Designing a nanobody against an LtfC/p132/Gp6 beta-sandwich domain

The surface this nanobody covers is a mostly hydrophobic stretch of beta strands, bordered by loops and a short helix, with charged side chains around its rim. It belongs to an LtfC/p132/Gp6 beta-sandwich domain-containing protein.

Target sequence: MTSPLIGGYDPDLRITLSVRQDFILLLRLKADDDGTAPNIHDIFPAGTTIDLRFYPDMAAVRAGTEIDGTAIQPTITDDGVFIRIESPIADKIPAKAEARLTVTYPSSYPNGDNLPWAKCRVARDD

Starting nanobody: QVQLQESGGGLVQAGGSLRLSCAASGRTISRFDVGWFRQAPGKEREFVATILSGDDSTYYTDSVKGRFTISRDNAKNTVYLQMNSLKPDDTAVYYCAAERITPPSPTIFEILFYWGQGTQVTVSS

Structure prediction before any mutation:
């Protein structure tokens, strides 16, 4: 039995791709029962970036060897994080590819603070 | 709803130590990523440390690496930040944050994000 912690996260994201279709996913801030939501700038200070990367398998994740031409930088909006994968890019990502969503906070260090945020294994319905 | 309450801040001389606590109520935070951020007067809030829900992997901003240790006690529903070798530059309000993504639908996921109210840490020279 392999460790449930390979990769280090619970599965908490779901990406299902289809041939010749764009993929859109919104990670929306949850509003409280009274309709208020946290301010996105409290979560992601100015200068924060988010990256979505795809790897063919876990060995590639550990090696840092992304699938060429598939990196995405989601948009931080007032309502959350907006992910758009154009169909020519989505068509390059095989089923069971490992998706990794990371956050880079700004800091005084040249590359910022890069942290894992979410992950999943890509599904395809084509 | 999650309520986060920080404690353990205070005044300490440079070289000293403090342990911050982030106690959660309302629901367990064992499945949340939990982190510490800090904000000095006139500056943007900056990341300090995080502990991930799955395997308790930890990450630190470079300026605190080797001096600060984040840990989680799920039985007490509490996350700690042990702060050693404190420097005047560590002076700030420290905020605990808990975050989780939940999948209510195939195309819209929700970010659950909760802040504590903050605890002041002042490091005197």
């Amino acid at each position: 039995m392999t460790s449930p912690l390979i990769g280090g996260y619970d599965p908490d994201l779901r990406i299902t791709l289809s041939v010749r279709q764009d993929f859109i996913l919104l990670l929306r801030l949850k509003a409280d029962d009274d309709g208020t939501a946290p301010n996105i700038h409290d979560i992601f200070p100015a200068g924060t970036t988010i990256d979505l990367r795809f790897y063919p398998d876990m060995a590639a994740v550990r090696a840092g060897t992304e699938i060429d031409g598939t990196a995405i930088q989601p948009t931080i909006t007032d309502d959350g994080v907006f992910i758009r994968i154009e169909s020519p890019i989505a068509d390059k990502i095989p089923a069971k590819a490992e998706a990794r969503l990371t956050v880079t906070y700004p800091s005084s260090y040249p590359n910022g603070d890069n942290l894992p945020w979410a992950k999943c294994r890509v599904a395809r319905d084509d | 709803q999650v309520q986060l309450q920080e404690s353990g801040g205070g005044l300490v001389q440079a070289g000293g130590s403090l342990r911050l606590s982030c106690a959660a109520s309302g629901r367990t935070i064992s499945r949340f990523d939990v982190g510490w951020f800090r904000q000095a007067p006139g500056k943007e809030r900056e990341f300090v440390a995080t502990i991930l829900s799955g395997d308790d992997s930890t990450y630190y901003t470079d300026s605190v690496k080797g001096r600060f240790t984040i840990s989680r006690d799920n039985a007490k529903n509490t996350v700690y930040l042990q702060m050693n070798s404190l420097k005047p530059d560590d002076t700030a309000v420290y905020y605990c944050a808990a975050e989780r993504i939940t999948p209510p639908s195939p195309t819209i996921f929700e970010i659950l994000f909760y802040w504590g109210q903050g605890t002041q840490v002042t490091v005197s020279s």

Residues are numbered sequentially along each chain, with no antibody numbering scheme. All structures and outcomes here are model predictions, and experiments might show something different.

At the start, the binder's CDR3 loop runs alongside the target strand from Leu26 to Lys30, pairing with it through backbone hydrogen bonds. CDR2 rests against the target's Leu115 and Pro116, while the framework reaches its Asp42, Tyr105 and Asp113. Each trial is compared with the working design, the best sequence so far, which is initially this starting nanobody. Edits always refer to the binder.

The first trial is p.Asp55Ser, in CDR2, and predicted affinity decreases sharply. The aspartate has no lasting contact with the target, yet with serine the complex can no longer be modelled with confidence. The edit removes a negative charge, but the contacts do not explain the loss.

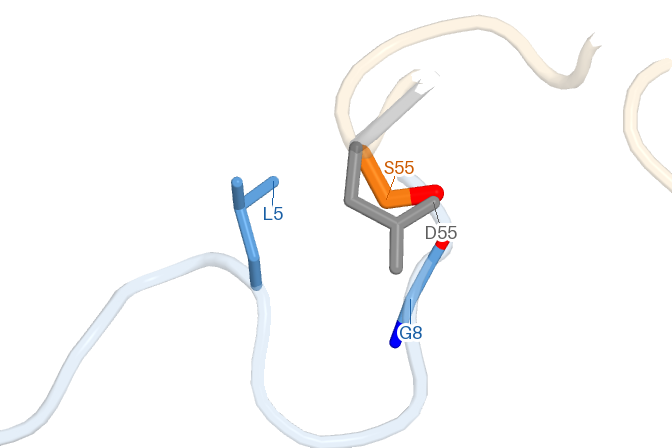
The p.Asp55Ser variant, overlaid on the earlier pose near target Leu5 and Gly8, with the old side chain gray, the new one orange and target residues blue. The close-ups each come from a single predicted structure, whose polar contacts are dashed; a bond that most other predictions lack is treated as absent in the text.

With p.Phe113Trp, in CDR3, the nanobody underperforms in silico by a wide margin. The original phenyl ring leans against Ile43 in the target's short helix. Tryptophan is also aromatic but bulkier, and the variant has no reliable placement, so extra ring area may be hard to accommodate here.

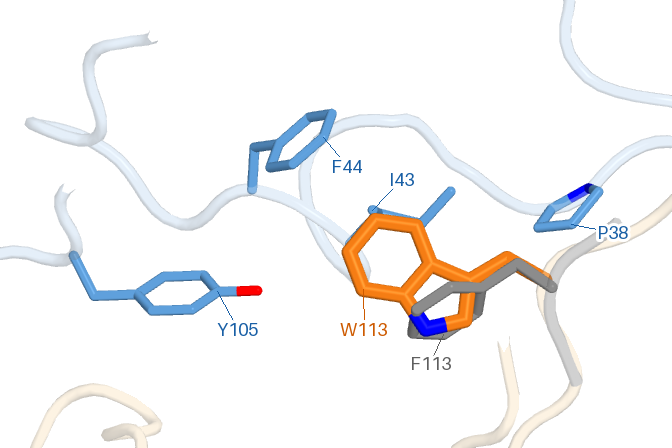
The p.Phe113Trp variant, overlaid on the earlier pose beside target Pro38, Ile43, Phe44 and Tyr105.

Next comes p.Phe113Leu, which brings a large decrease in predicted affinity. Leucine is smaller, branched and still hydrophobic, but the contact with target Ile43 gives way to an uncertain binding mode. Excess bulk cannot explain both results at this position, which suggests that shape matters too.

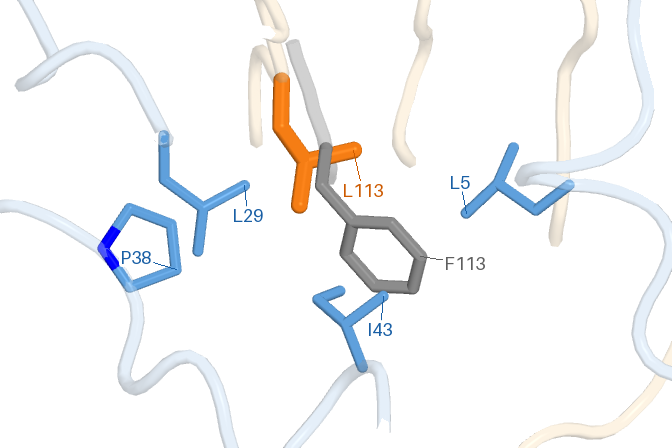
A close view of p.Phe113Leu with target Leu5, Leu29, Pro38 and Ile43.

The p.Phe113Tyr trial strongly underperforms in silico. Tyrosine adds only a hydroxyl to the ring that meets target Ile43, and still the pose becomes unreliable. Taken together, the substitutions suggest that this spot suits the particular outline and nonpolar edge of phenylalanine.

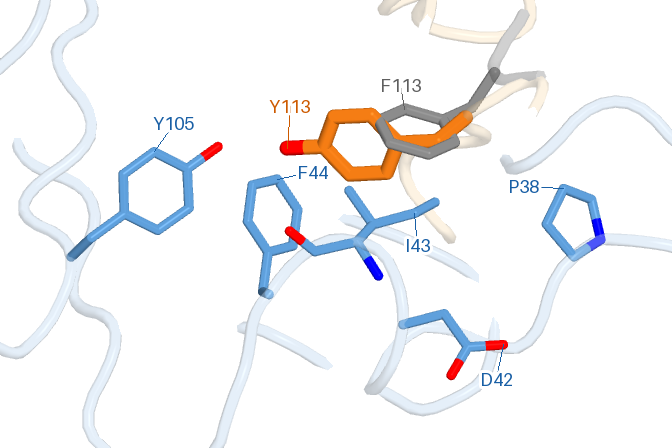
The p.Phe113Tyr variant, overlaid on the earlier pose among target Pro38, Asp42, Ile43, Phe44 and Tyr105.

Predicted affinity decreases with p.Phe109Leu. This CDR3 phenylalanine sits among the target's Leu13, Arg14, Leu25 and Leu27, while its backbone hydrogen-bonds to target Leu26 and Arg28. With leucine, no dependable pose emerges. The broad ring probably covers the leucine-rich patch more fully and helps hold the paired strands together.

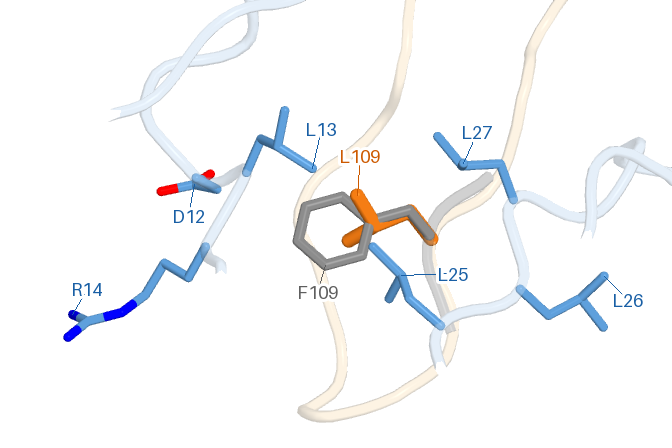
The p.Phe109Leu edit, shown with target Leu13, Arg14, Leu25, Leu26 and Leu27.

Back in CDR2, p.Tyr59Asp underperforms heavily in silico. The tyrosine lies against the target's Leu115 and Pro116, a natural setting for an aromatic ring, and the aspartate variant cannot be placed with any certainty. A short, charged side chain is presumably poor cover for these nonpolar residues.

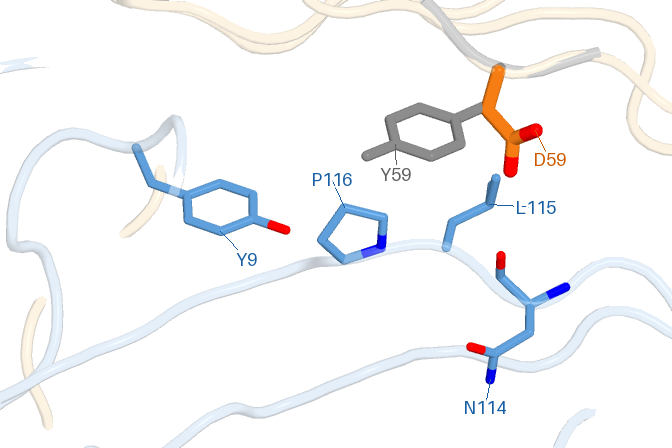
The p.Tyr59Asp variant, overlaid on the earlier pose near target Tyr9, Asn114, Leu115 and Pro116.

The CDR3 pair p.Pro106Glu/p.Glu110Gln lowers predicted affinity. Pro106 only grazes the target's Leu25, whereas Glu110 forms a salt bridge with target Arg28 and touches target Lys30. After the edits, the binding mode is unclear. Losing the charge pairing could be responsible, as could losing the proline's rigidity, and this trial cannot separate them.

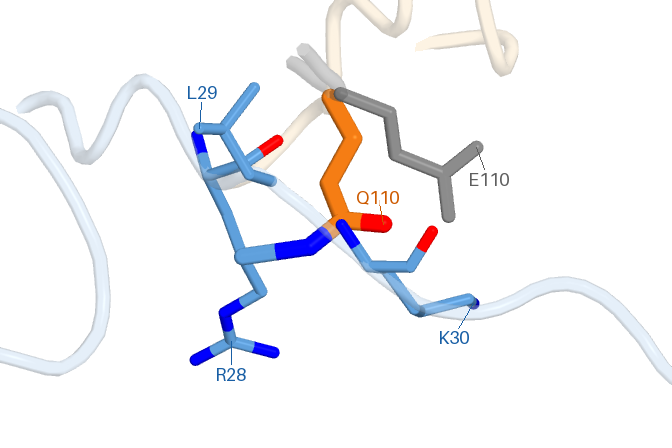
The p.Glu110Gln edit, shown with target Arg28, Leu29 and Lys30.

For p.Ile101Gln, predicted affinity decreases steeply. The isoleucine, in CDR3, presses against the indole ring of target Trp117, and the glutamine variant fails to settle into a trustworthy pose. An amide needs hydrogen-bond partners, so it is probably a poor replacement for hydrocarbon against this ring.

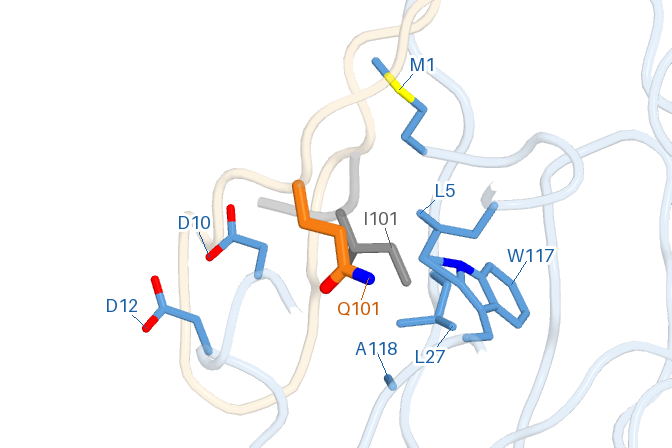
A close view of p.Ile101Gln with target Asp10, Asp12, Leu27, Trp117 and Ala118.

Combining p.Asp55Leu/p.Tyr59Arg gives a nanobody that underperforms badly in silico. Asp55 has no persistent partner, while Tyr59 covers target Leu115 and Pro116, and the variant's position on the target is uncertain. A positive charge may replace the ring no better than a negative one. However, changing position 55 alone has already proved costly, so either edit could be at fault.

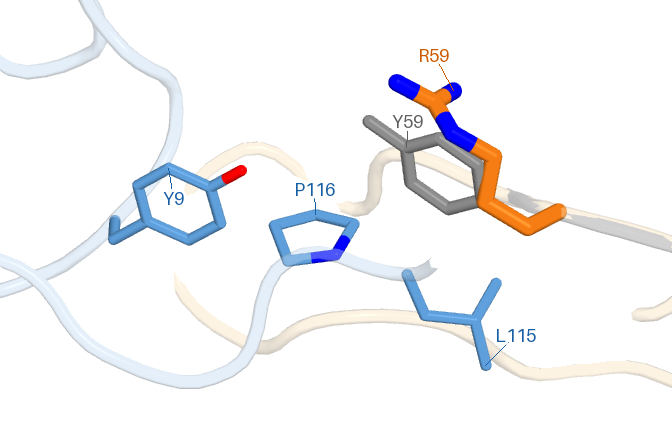
The p.Tyr59Arg edit, overlaid on the earlier pose beside target Tyr9, Leu115 and Pro116.

With p.Ile108Pro/p.Phe113Tyr, predicted affinity decreases greatly. The original residues touch target Arg28 and Ile43, respectively, and the variant yields no convincing pose. Proline could distort the stretch of CDR3 that pairs with the target strand, but the tyrosine causes a large loss by itself, so the proline's effect is unknown. The working design is still the starting nanobody.

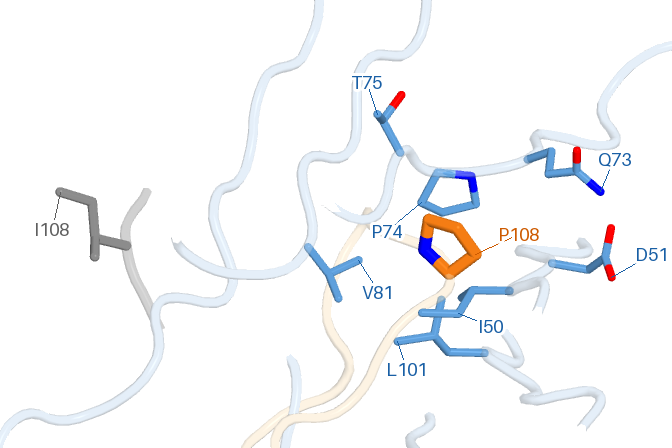
The p.Ile108Pro edit, overlaid on the earlier pose, with target residues including Ile50, Gln73, Pro74 and Val81.

The next trial, p.Leu52Met/p.Glu99Trp, outperforms the working design in silico by a wide margin. In CDR2, methionine keeps the leucine's contact with target Pro116. In CDR3, Glu99 both touches and hydrogen-bonds to target Trp117, and tryptophan retains the contact without the bond. Elsewhere, binder Glu44 gains a hydrogen bond to the backbone of target Ala46, binder Pro103 reaches target Leu13, and binder Phe109 trades target Arg14 for Ile15.

Replacing a charge with a broad ring beside Trp117 is a plausible source of the gain, and flexible methionine may also fit more snugly. Neither edit is tested alone, so they share the credit, and both enter the working design.

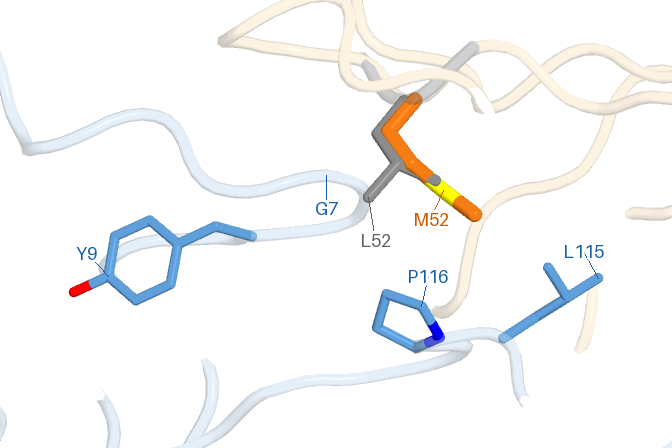
The p.Leu52Met edit, shown with target Gly7, Tyr9, Leu115 and Pro116.

From this new background, p.Trp99Tyr decreases predicted affinity. Where tryptophan rests against target Trp117, tyrosine only skims it. Binder Pro103 loses target Leu13, and binder Phe109 shifts from target Ile15 back to Arg14, although binder Glu44 picks up target Pro45. Aromatic character alone seems insufficient, and the larger indole probably spans the gap better. Trp99 stays.

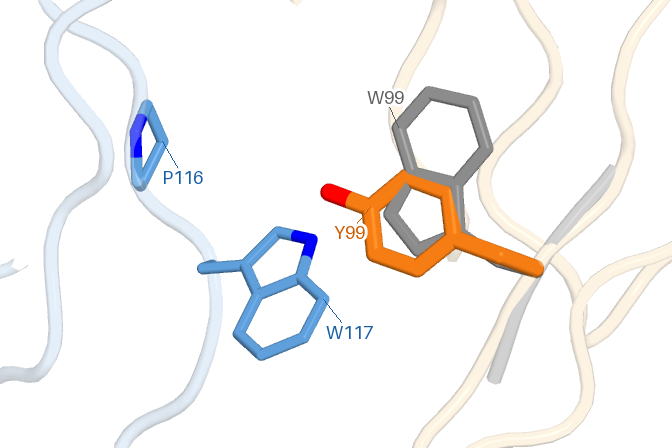
A close view of p.Trp99Tyr with target Pro116 and Trp117.

The p.Ile111Leu variant outperforms the working design in silico. Leucine preserves this CDR3 position's contacts with target Leu27, Leu29 and Trp117 and its backbone hydrogen bonds to target Arg28 and Lys30, though it no longer packs against Arg28. Binder Ile101 now reaches target Leu27 and binder Glu44 meets target Pro45, while binder Phe109 lets go of target Ile15. Moving the side chain's branch one carbon outward may let the hydrophobic cluster settle more comfortably. Leu111 joins the working design.

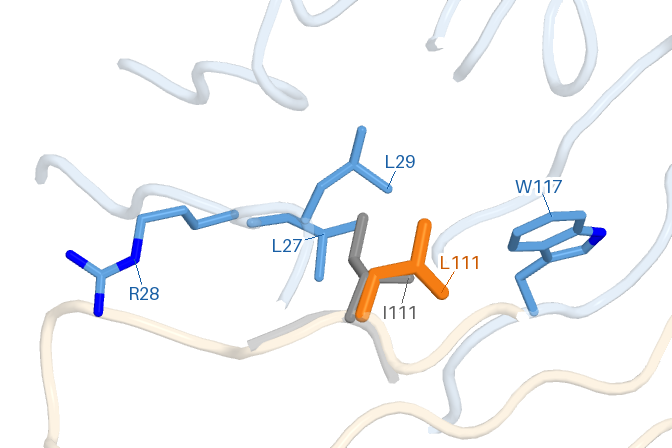
The p.Ile111Leu edit, shown with target Leu27, Arg28, Leu29 and Trp117.

One residue along, p.Leu112Glu underperforms in silico. Leucine lies against target Lys30, and glutamate keeps that contact and adds a salt bridge. Binder Asp62 also gains a hydrogen bond, involving the backbone, with target Asp113, and binder Phe109 regains target Ile15. These additions do not account for the result. Perhaps the ion pair fails to repay the cost of shedding water, while leucine suits the lysine's hydrocarbon stem.

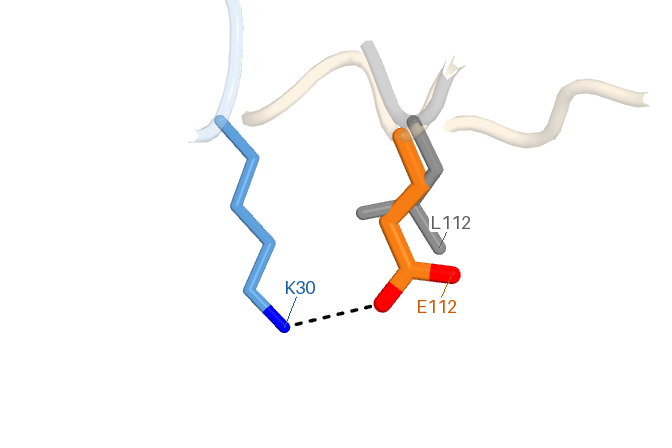
A close view of p.Leu112Glu with target Lys30.

With p.Pro104Ala, predicted affinity increases. Neither proline nor alanine makes sustained contact with the target from this part of CDR3, and the only listed change elsewhere is a loss: binder Glu44 gives up its hydrogen bond to the backbone of target Ala46. The contacts therefore offer no explanation, though removing a rigid proline might let the loop relax. The working design takes on Ala104.

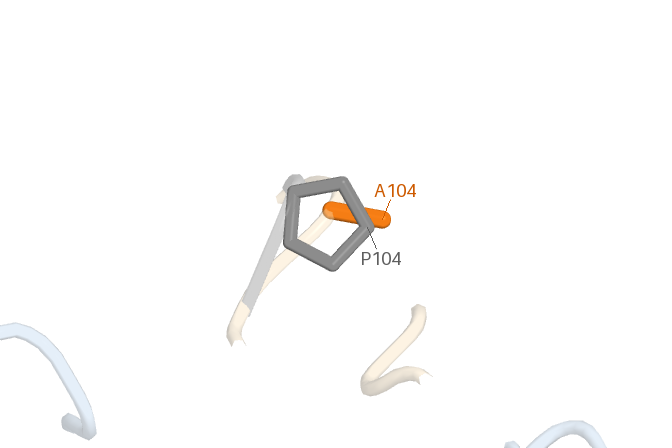
The p.Pro104Ala edit, with no target residue close enough to be drawn.

The p.Arg100Tyr/p.Ile108Tyr trial underperforms in silico. At position 100 in CDR3, a salt bridge with target Asp10 is exchanged for contacts with target Gly8 and Tyr9. At 108, tyrosine keeps target Arg28 and adds Leu26. Binder Glu44 recovers its bond to target Ala46, but binder Phe47, Met52 and Tyr59 lose their links to target Ser107, Leu115 and Asp113, respectively. The missing salt bridge or this wider loosening may outweigh the new contacts, and neither edit can be singled out.

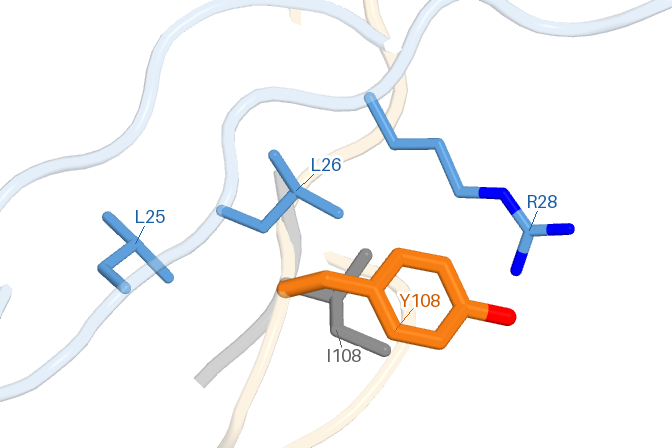
The p.Ile108Tyr edit, shown with target Leu25, Leu26 and Arg28.

Predicted affinity is essentially unchanged by p.Leu112Ile. Isoleucine rests against target Lys30 just as leucine does. Together with the glutamate result, this suggests that the position prefers a nonpolar side chain but cares little about its branching. The working design keeps Leu112.

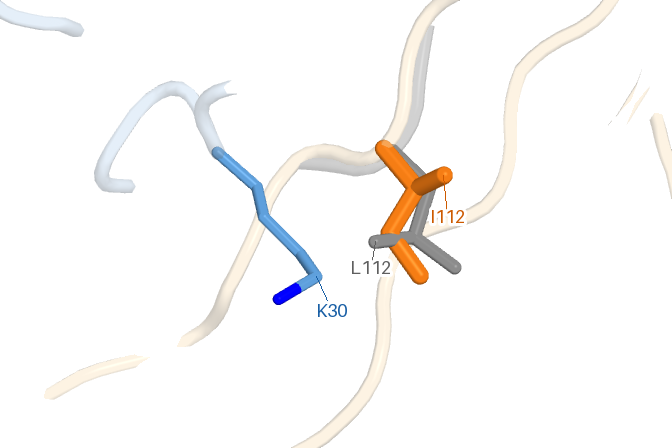
A close view of p.Leu112Ile with target Lys30.

With p.Tyr59Glu, predicted affinity decreases dramatically. In the working design, the tyrosine spans target Asp113, Leu115 and Pro116, whereas glutamate holds only Leu115. Binder Phe47 and Thr61 lose their hydrogen bonds to target Ser107 and engage target Asp113 instead, and binder Glu44 bonds to target Ala46 again. As with the other charged replacements here, the likely problem is the loss of a flat ring over a nonpolar surface.

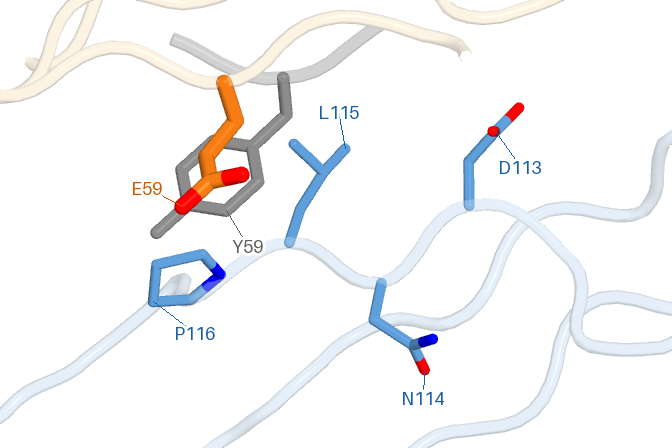
The p.Tyr59Glu edit, shown with target Asp113, Asn114, Leu115 and Pro116.

The best design overall carries p.Leu52Met/p.Glu99Trp/p.Pro104Ala/p.Ile111Leu. It far outperforms the starting nanobody in silico, and its interface is predicted with confidence.

Final nanobody: QVQLQESGGGLVQAGGSLRLSCAASGRTISRFDVGWFRQAPGKEREFVATIMSGDDSTYYTDSVKGRFTISRDNAKNTVYLQMNSLKPDDTAVYYCAAWRITPASPTIFELLFYWGQGTQVTVSS

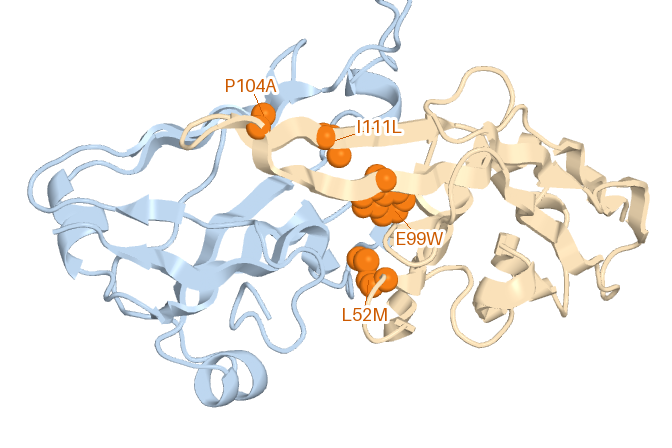
The whole final complex, with the target pale blue, the binder pale orange and the side chains that differ from the start as orange spheres.

For this target, the predictions favor a CDR3 whose backbone, at binder positions 107, 109 and 111, pairs with target Leu26, Arg28 and Lys30, supported by well-fitted hydrophobic side chains. Binder Trp99, Ile101 and Leu111 gather around target Trp117, and binder Phe109 covers target Leu13, Leu25 and Leu27. Binder Phe113 meets target Ile43 and Trp117, while binder Met52 and Tyr59 cover target Leu115 and Pro116. Position 112 accepts leucine or isoleucine, and alanine is preferred to proline at 104.

Around this core, the final model pairs binder Asp55 with target Lys119, binder Arg100 with target Asp10, and binder Glu110 with target Arg28. These charges look worth keeping, although the edits at 100 and 110 are only tested alongside others.

The predictions argue against charge at binder position 59, a polar amide at 101, smaller side chains in place of Trp99 or Phe109, and even close substitutes for Phe113. The early losses come with uncertain poses, so their structural causes remain tentative. An added salt bridge is no guarantee either, as position 112 shows: this surface appears chiefly to reward nonpolar side chains of the right shape.